# Side-chain replacements in an antibody Fv against UPF0102 protein H0U67_09535

The target is H0U67_09535, a bacterial protein of the UPF0102 family. Its site comprises one face of a helix, the turn and strand that follow, and neighbouring loops.

Target sequence: MSGKVLGDRGEEIAARHLEVQGWTILHRNFRVGHREIDLVVRRDEVVAFVEVKTRAGLGYGHPLEAVTRRKRREIQQVASTWLDRHGHPSDLYRFDAIAVLLPAGGPPVVEHVEDAWRVGF

Starting Fv: VH: EVQLVQSGAEVKKPGSSVKVSCKASGGNFSKTSISWVRQAPGQGLEWMGVIDPKYGITNYAQKFQGRVTITADESTSTAYMELSSLRSEDTAVYYCARRDPNIPLNELDYWGQGTLVTVSS VL: NFMLTQPHSVSESPGKTVTISCTRSSGSSISFTVQWYQQRPGSAPTTVIYENSNRASGVPDRFSGSIDSSSNSASLTISGLKTEDEADYYCQSFDSSEKSFVFGGGTKLTVL

This is the structural model for those sequences.
């Protein structure tokens, strides 16, 4: 499975996870220049900017990767643009991370870290 | 056109389990989500949980976490709800309801006919 | 977690207008998204209004929904009441703190 196909499937799974949790998907792969946010979602007054990491694997121990400081800054820049274009004055926003593990056999494993980091930290 | 047909009424003893089926026809089962909602006699509606049939992703109401298991079988277009450790308070009509992913996530647009589960000693 | 409060019952004469309220105990009214369901005796619920004000397919124009941001509430309004409108009506929203869908307690509408 190519890295692009794996990533696309992981993002679809993350989107379905968010949907069953009551989120509305506002944008998929929102880009500014060469930077992007994987998913932008809303639930009530909260807008979440979501980074999705996908791994294929067999065996135990999910390889969970923290979103790097550089990637956080990139996401923040794109999120600022999204808020300027699409945000409402009353929106509260946060940054979430979703890890998707695709085992060779069995269902996907989803780990959702809400409010995973804050701007300026 | 879209139709949800549920299994028949059941009489159960306290401490046992019940498994209710919900067969969908019309529409695209793999692109929907199926919620389960119950209604005790003379009472209102109570949401129990939801499944995305394609990936098996679930979200359960906290009240039922640990007692409810929602599953789906794409090959038969059937969702199942199993409730364990039954008590007299679980006597209710159990409904399945469908969400169309092409319309707002919080709308349940088609409902099954309901399944009466009676828990008595 | 929050609750959705509805009047237990309302009644009104044929041809008149009734409004059924749905008040959220907490949360922001700007993001308050409400669905309305009708349940006739012995039947499964059916959707009347989704996303605050959109009528479901086949629902007559005399049904309308609205949000009142100042009171953190939603309303279902039925004008030109008909005897066939006699039913239980439920509002429904999402509770993000409990990550669950919440129904109001229901309102019995009697058309006299």
């Amino acid at each position: 499975m190519s890295g692009k196909v794996l990533g696309d499937r992981g993002e679809e799974i993350a989107a379905r996870h968010l949907e069953v949790q009551g989120w509305t998907i506002l944008h998929r792969n929102f880009r500014v220049g060469h930077r992007e946010i994987d998913l932008v979602v809303r639930r009530d007054e909260v807008v979440a900017f979501v980074e999705v990491k996908t791994r294929a694997g067999l065996g135990y121990g999910h390889p969970l990767e923290a979103v790097t400081r550089r990637k956080r800054r990139e996401i923040q820049q794109v999120a600022s643009t999204w808020l300027d274009r699409h945000g409402h004055p009353s929106d509260l926003y946060r940054f979430d991370a979703i890890a998707v593990l695709l085992p060779a056999g069995g269902p996907p494993v989803v780990e959702h870290v809400e409010d995973a980091w804050r701007v300026g930290f | 056109e879209v139709q949800l047909v549920q299994s028949g009424a059941e009489v159960k003893k306290p401490g046992s389990s019940v498994k209710v089926s919900c067969k969908a026809s019309g529409g695209n089962f793999s692109k929907t989500s199926i919620s389960w909602v119950r209604q005790a006699p003379g009472q209102g509606l109570e949401w129990m949980g939801v499944i995305d049939p394609k990936y098996g992703i679930t979200n359960y109401a906290q009240k039922f976490q640990g007692r409810v298991t929602i599953t789906a079988d794409e090959s038969t277009s059937t969702a199942y709800m199993e409730l364990s450790s039954l008590r007299s308070e679980d006597t209710a009509v159990y409904y399945c309801a469908r969400r169309d992913p092409n319309i707002p996530l919080n709308e349940l647009d088609y409902w099954g006919q309901g399944t009466l589960v009676t828990v008595s000693s | 977690n929050f609750m959705l409060t509805q009047p237990h019952s309302v009644s009104e004469s044929p041809g008149k207008t009734v409004t059924i309220s749905c008040t959220r105990s907490s949360g922001s009214s700007i993001s308050f998204t409400v669905q309305w369901y009708q349940q006739r005796p012995g039947s499964a619920p059916t959707t009347v209004i989704y996303e605050n004000s959109n009528r479901a397919s086949g629902v007559p124009d005399r049904f309308s929904g609205s949000i009142d941001s100042s009171s953190n509430s939603a309303s279902l309004t039925i004008s030109g009441l008909k005897t066939e409108d006699e039913a239980d009506y439920y509002c429904q929203s999402f509770d993000s703190s409990e990550k669950s869908f919440v129904f109001g307690g229901g309102t019995k509408l009697t058309v006299l």

Numbering is sequential along each chain and follows no antibody scheme. Binder residues are marked VH or VL. All binding outcomes rest on the assessment of predicted interfaces, so structures and outcomes alike are computed rather than measured.

In the starting model, VH CDR-H2 lies along the target helix, while VL meets the turn and loops. Each mutant is made from the baseline, the best design so far, and compared with it.

## VH K31N/V50L

VH K31, in CDR-H1, grazes target R16, and VH V50, in CDR-H2, rests against target V20. The K31N/V50L mutant is predicted to lose much of its affinity, so the baseline stands.

No reliable complex emerges. A longer leucine may crowd target V20, but the effects of the two replacements cannot be separated.

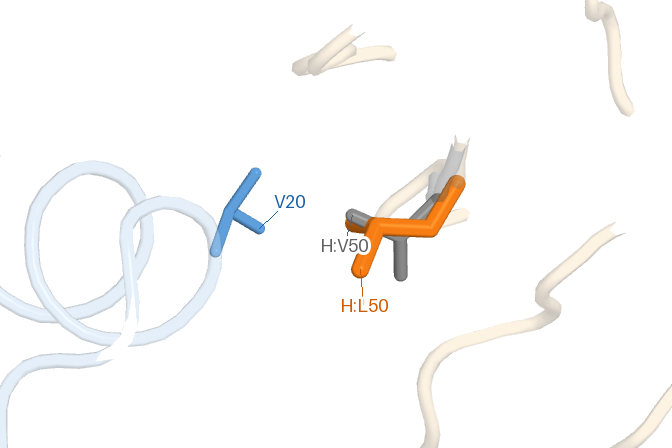
VH V50L beside target V20, with the old side chain in gray, the new one in orange and the target residue in blue. Throughout, dashed lines are the polar contacts of just the one model drawn; some don't hold up in repeat predictions, and the text doesn't count them.

## VL S96N

VL S96, in CDR-L3, sits against target R43. In the prediction, S96N makes for an essentially unchanged binder, and it is not kept.

Asparagine retains that contact and adds hydrogen bonds to target R43 and D44. These may only repay the cost of taking polar groups out of water.

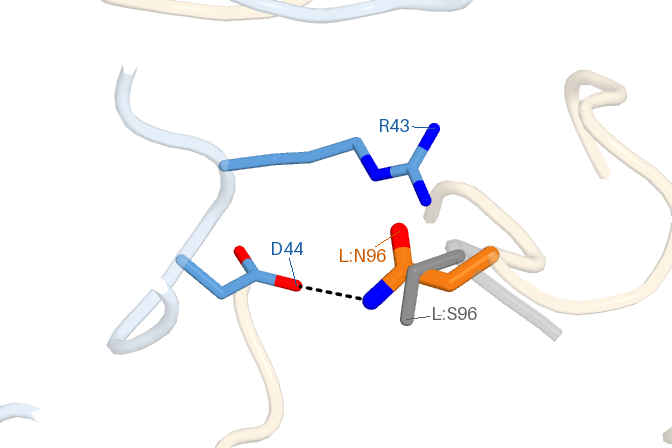
VL S96N with target R43 and D44.

## VH N106D

VH N106, in CDR-H3, lightly touches target G22. With aspartate here, modelled binding is far weaker than that of the baseline, and asparagine stays.

The mutant cannot be placed on the target with confidence. Aspartate has nearly the shape of asparagine, so the likely trouble is chemical: it brings a negative charge near the target backbone and gives up a hydrogen-bond donor.

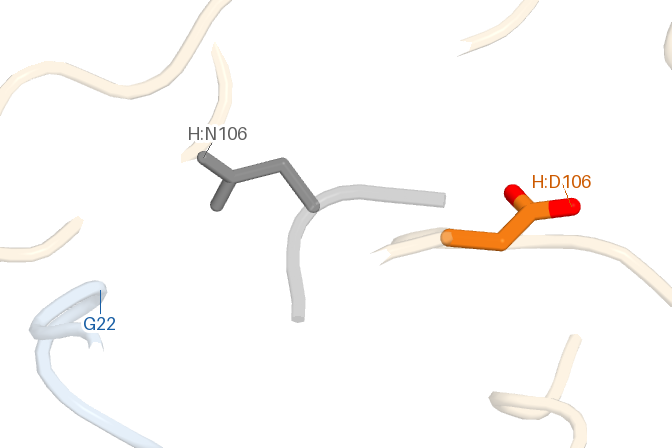
VH N106D laid onto the baseline pose, with target G22.

## VL S96W

Here tryptophan replaces VL S96, the small neighbour of target R43. The mutant is expected to lose affinity heavily and is set aside.

Its pose is too uncertain for contacts to be read. Since asparagine is tolerated, a reasonable inference is that the indole is too bulky for the space beside this part of the target.

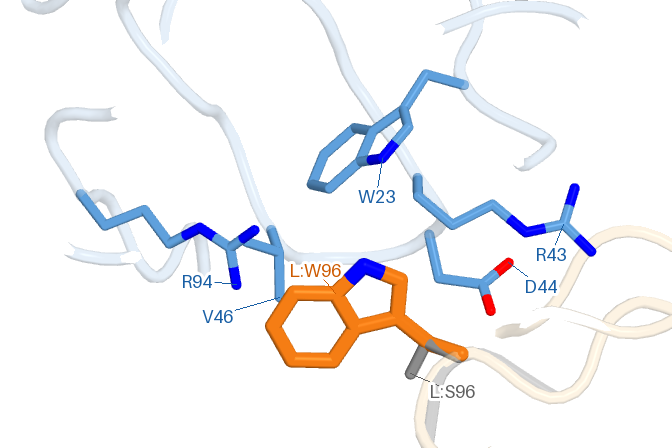
VL S96W with target W23, R43, D44, V46 and R94.

## VH S33L

VH S33, in CDR-H1, has no consistent contact with the target. S33L makes for a far better predicted binder and becomes the baseline.

Leucine reaches target E19 and V20. It probably fills a gap that serine leaves open, burying the valine and the nonpolar stem of the glutamate. Even a charged residue offers some hydrocarbon surface for packing.

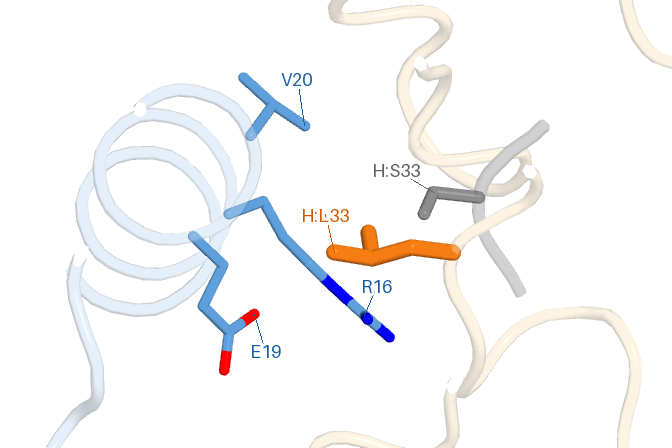
VH S33L with target R16, E19 and V20.

## VH I51M / VL F94N

VH I51, in CDR-H2, only brushes target V20, whereas VL F94, in CDR-L3, lies across target Q21, G22 and R43. Computed binding of the double mutant is weaker than that of the baseline, and neither replacement is kept.

VH M51 remains marginal to the interface. VL N94 makes only glancing contact with target G22, R43 and D44, although VL S96 gains a hydrogen bond to target D44. Lost nonpolar packing at VL 94 is the likelier cause, but this mutant does not isolate it.

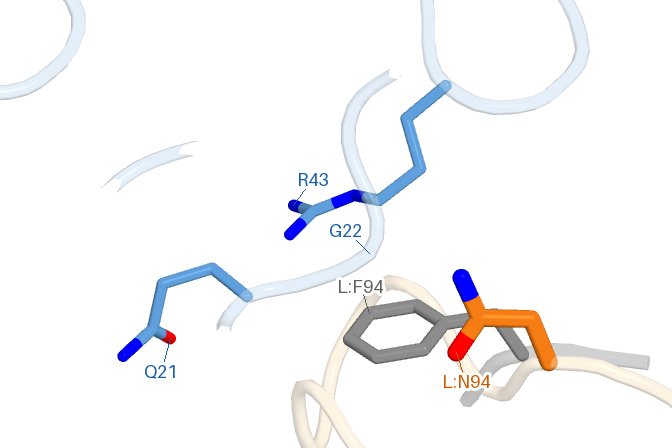
VL F94N with target Q21, G22 and R43.

## VL S96F

In the current baseline, VL S96 just reaches target R43. The S96F mutant is predicted to lose affinity, so serine remains.

The ring presses against target G22, R43 and D44, and VL K99 picks up target Q21. However, VL S31 loses its packing with target E45, and VL F94 with target R43. As with tryptophan, bulk seems to be the problem: the ring may make its contacts at its neighbours' expense.

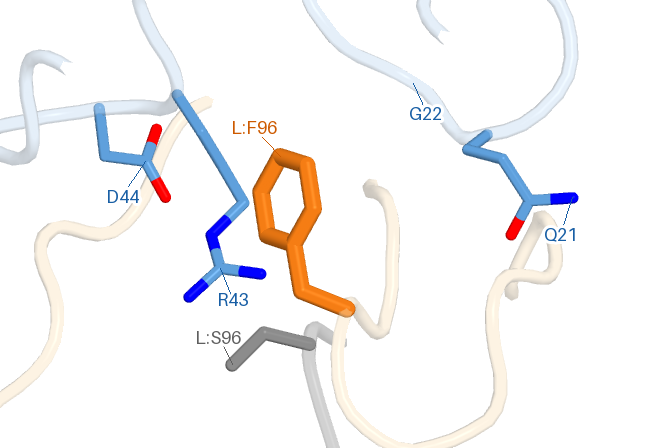
VL S96F with target Q21, G22, R43 and D44.

## VH P101L

VH P101, in CDR-H3, has only slight contact with target E19. P101L makes for a better binder in the model and joins VH S33L in the baseline.

Leucine lies against target R16 and E19. Elsewhere, VH R99 gains a hydrogen bond to the backbone of target W23, and VH K54 now meets target R16, which brings like charges close. Fuller coverage of the helix, perhaps helped by a loop freed from proline's constraint, appears to outweigh that repulsion.

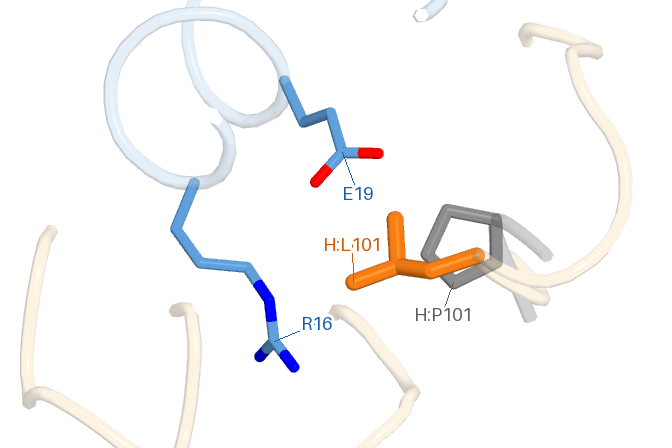
VH P101L with target R16 and E19.

## VH Y55F/L105S

VH Y55, in CDR-H2, covers target E12, I13 and R16 and forms a hydrogen bond with that glutamate. VH L105, in CDR-H3, skims target T24. Predicted binding of Y55F/L105S is stronger than that of the baseline, and both replacements are carried forward.

VH F55 keeps the same packing partners without the hydrogen bond, VH S105 still skims target T24, and VH I57 loses its packing with target H17. These contacts do not explain the gain, and neither replacement can be credited alone. They do suggest that the tyrosine hydroxyl is dispensable.

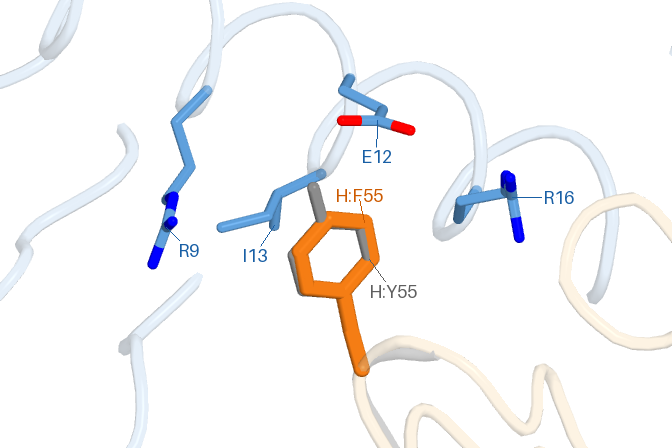
VH Y55F with target R9, E12, I13 and R16.

## VL F94L

The ring of VL F94 still spans target Q21, G22 and R43. The F94L mutant is expected to keep roughly the affinity of the baseline, which retains phenylalanine.

Leucine packs only against target R43. Taken with the earlier mutant containing VL F94N, this hints that nonpolar character matters more here than the ring itself.

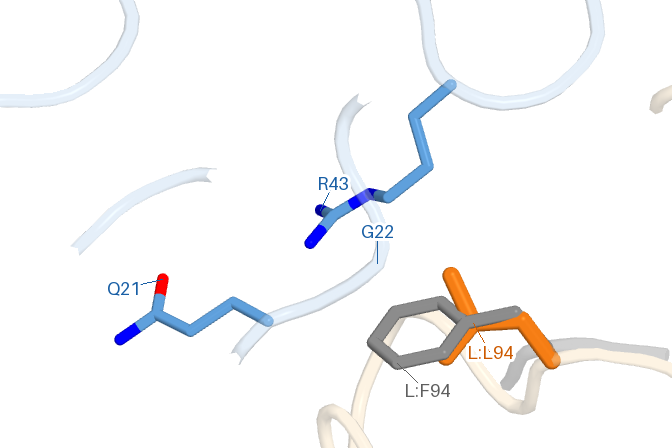
VL F94L with target Q21, G22 and R43.

## VH S30Y

VH S30, in CDR-H1, uses its backbone to form a hydrogen bond with target R16. S30Y makes for a binder of about the same computed strength and is not adopted.

The bond survives, as is plausible for one that needs no particular side chain. Farther off, VL I30 gains contact with target S90 and VL T33 loses a hydrogen bond to target D44, with no evident net effect.

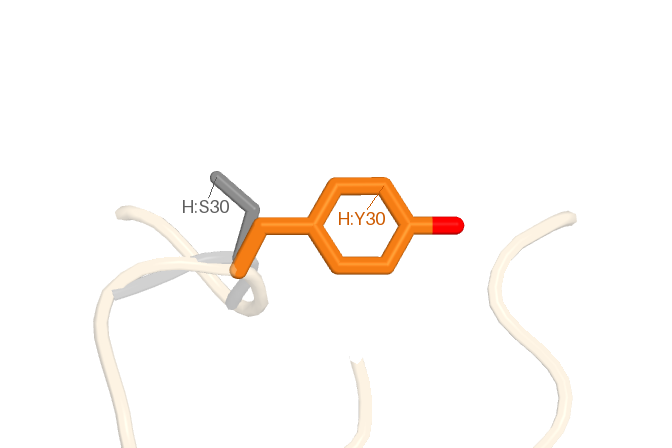
VH S30Y, with no target residue near enough to be drawn.

## VL S31G

VL S31, in CDR-L1, makes faint contact with target D44 and E45. With glycine, modelled binding is on par with the baseline, which stays as it is.

Only a light touch on target E45 remains. The serine side chain probably contributes little at this edge of the interface.

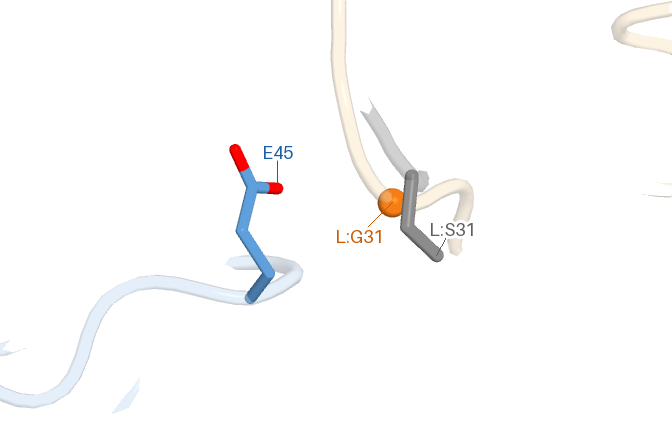
VL S31G with target E45.

## VH L33Y / VL K99R

VH L33 sits against target E19 and V20, while VL K99, in CDR-L3, forms a salt bridge with target E114. This mutant is predicted to suffer a large loss of affinity and is dropped.

There is no dependable pose to inspect. Arginine preserves the positive charge, so suspicion falls on tyrosine, which may overfill the space that leucine occupies. Neither replacement is tested alone.

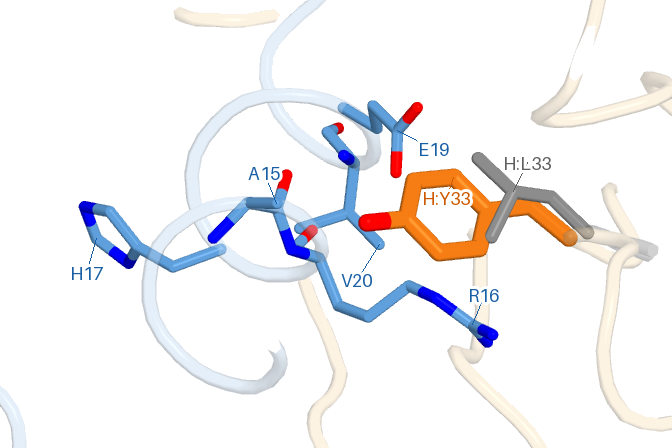
VH L33Y laid onto the baseline pose, with target A15, R16, H17, E19 and V20.

## VH D52W/L101D

VH D52, in CDR-H2, both packs against target R16 and forms a salt bridge with it. VH L101 covers target R16 and E19. D52W/L101D makes for a far worse predicted binder, leaving the baseline in place.

The model settles on no trustworthy complex, and either replacement could be responsible. Tryptophan removes the salt bridge and adds bulk, while aspartate trades nonpolar packing for a negative charge near target E19.

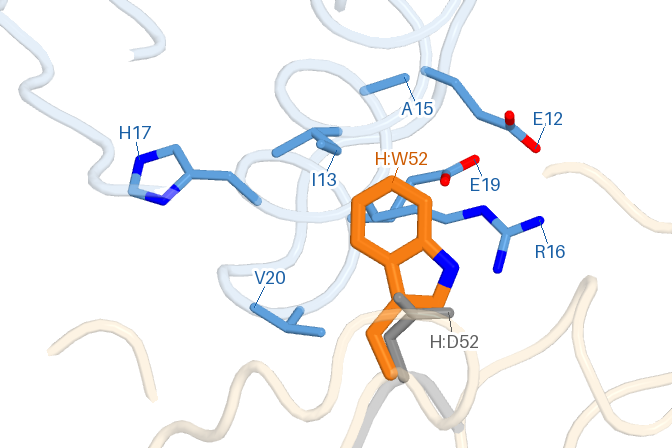
VH D52W laid onto the baseline pose, with target residues including E12, R16, E19 and V20.

## The resulting design

The best design overall carries VH S33L/Y55F/P101L/L105S with an unchanged VL. Its interface is modelled with confidence, and its predicted binding is far stronger than that of the start.

Final Fv: VH: EVQLVQSGAEVKKPGSSVKVSCKASGGNFSKTLISWVRQAPGQGLEWMGVIDPKFGITNYAQKFQGRVTITADESTSTAYMELSSLRSEDTAVYYCARRDLNIPSNELDYWGQGTLVTVSS VL: NFMLTQPHSVSESPGKTVTISCTRSSGSSISFTVQWYQQRPGSAPTTVIYENSNRASGVPDRFSGSIDSSSNSASLTISGLKTEDEADYYCQSFDSSEKSFVFGGGTKLTVL

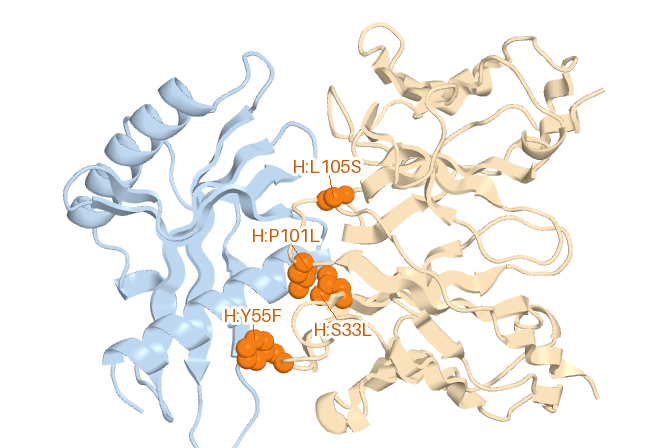
The whole final complex, with the target in pale blue, the binder in pale orange and side chains that differ from the start as orange spheres.

## What this target wants from a binder

The predictions favor nonpolar coverage of the target helix. The clearest evidence is for leucine at VH 33, against target E19 and V20, and at VH 101, against target R16 and E19. VH V50, F55 and I57 complete this surface.

Polar contacts surround it in the final model. VH D52, VH K54 and VL K99 form salt bridges with target R16, E12 and E114, respectively. VH N59, R99 and N106 form hydrogen bonds with the target backbone around the end of the helix. Of these positions only VH 106 is tested alone, and there the neutral amide is strongly favored over the acid.

Beside target R43, the predictions favor phenylalanine or leucine at VL 94 and a small polar residue at VL 96, while VH 30 and VL 31 tolerate the replacements tried. They argue against aromatic bulk at VL 96 and negative charge at VH 106. On the less certain evidence of paired replacements, they also discourage enlarging VH L33, V50 or D52, making VL 94 polar, or placing an acid at VH 101.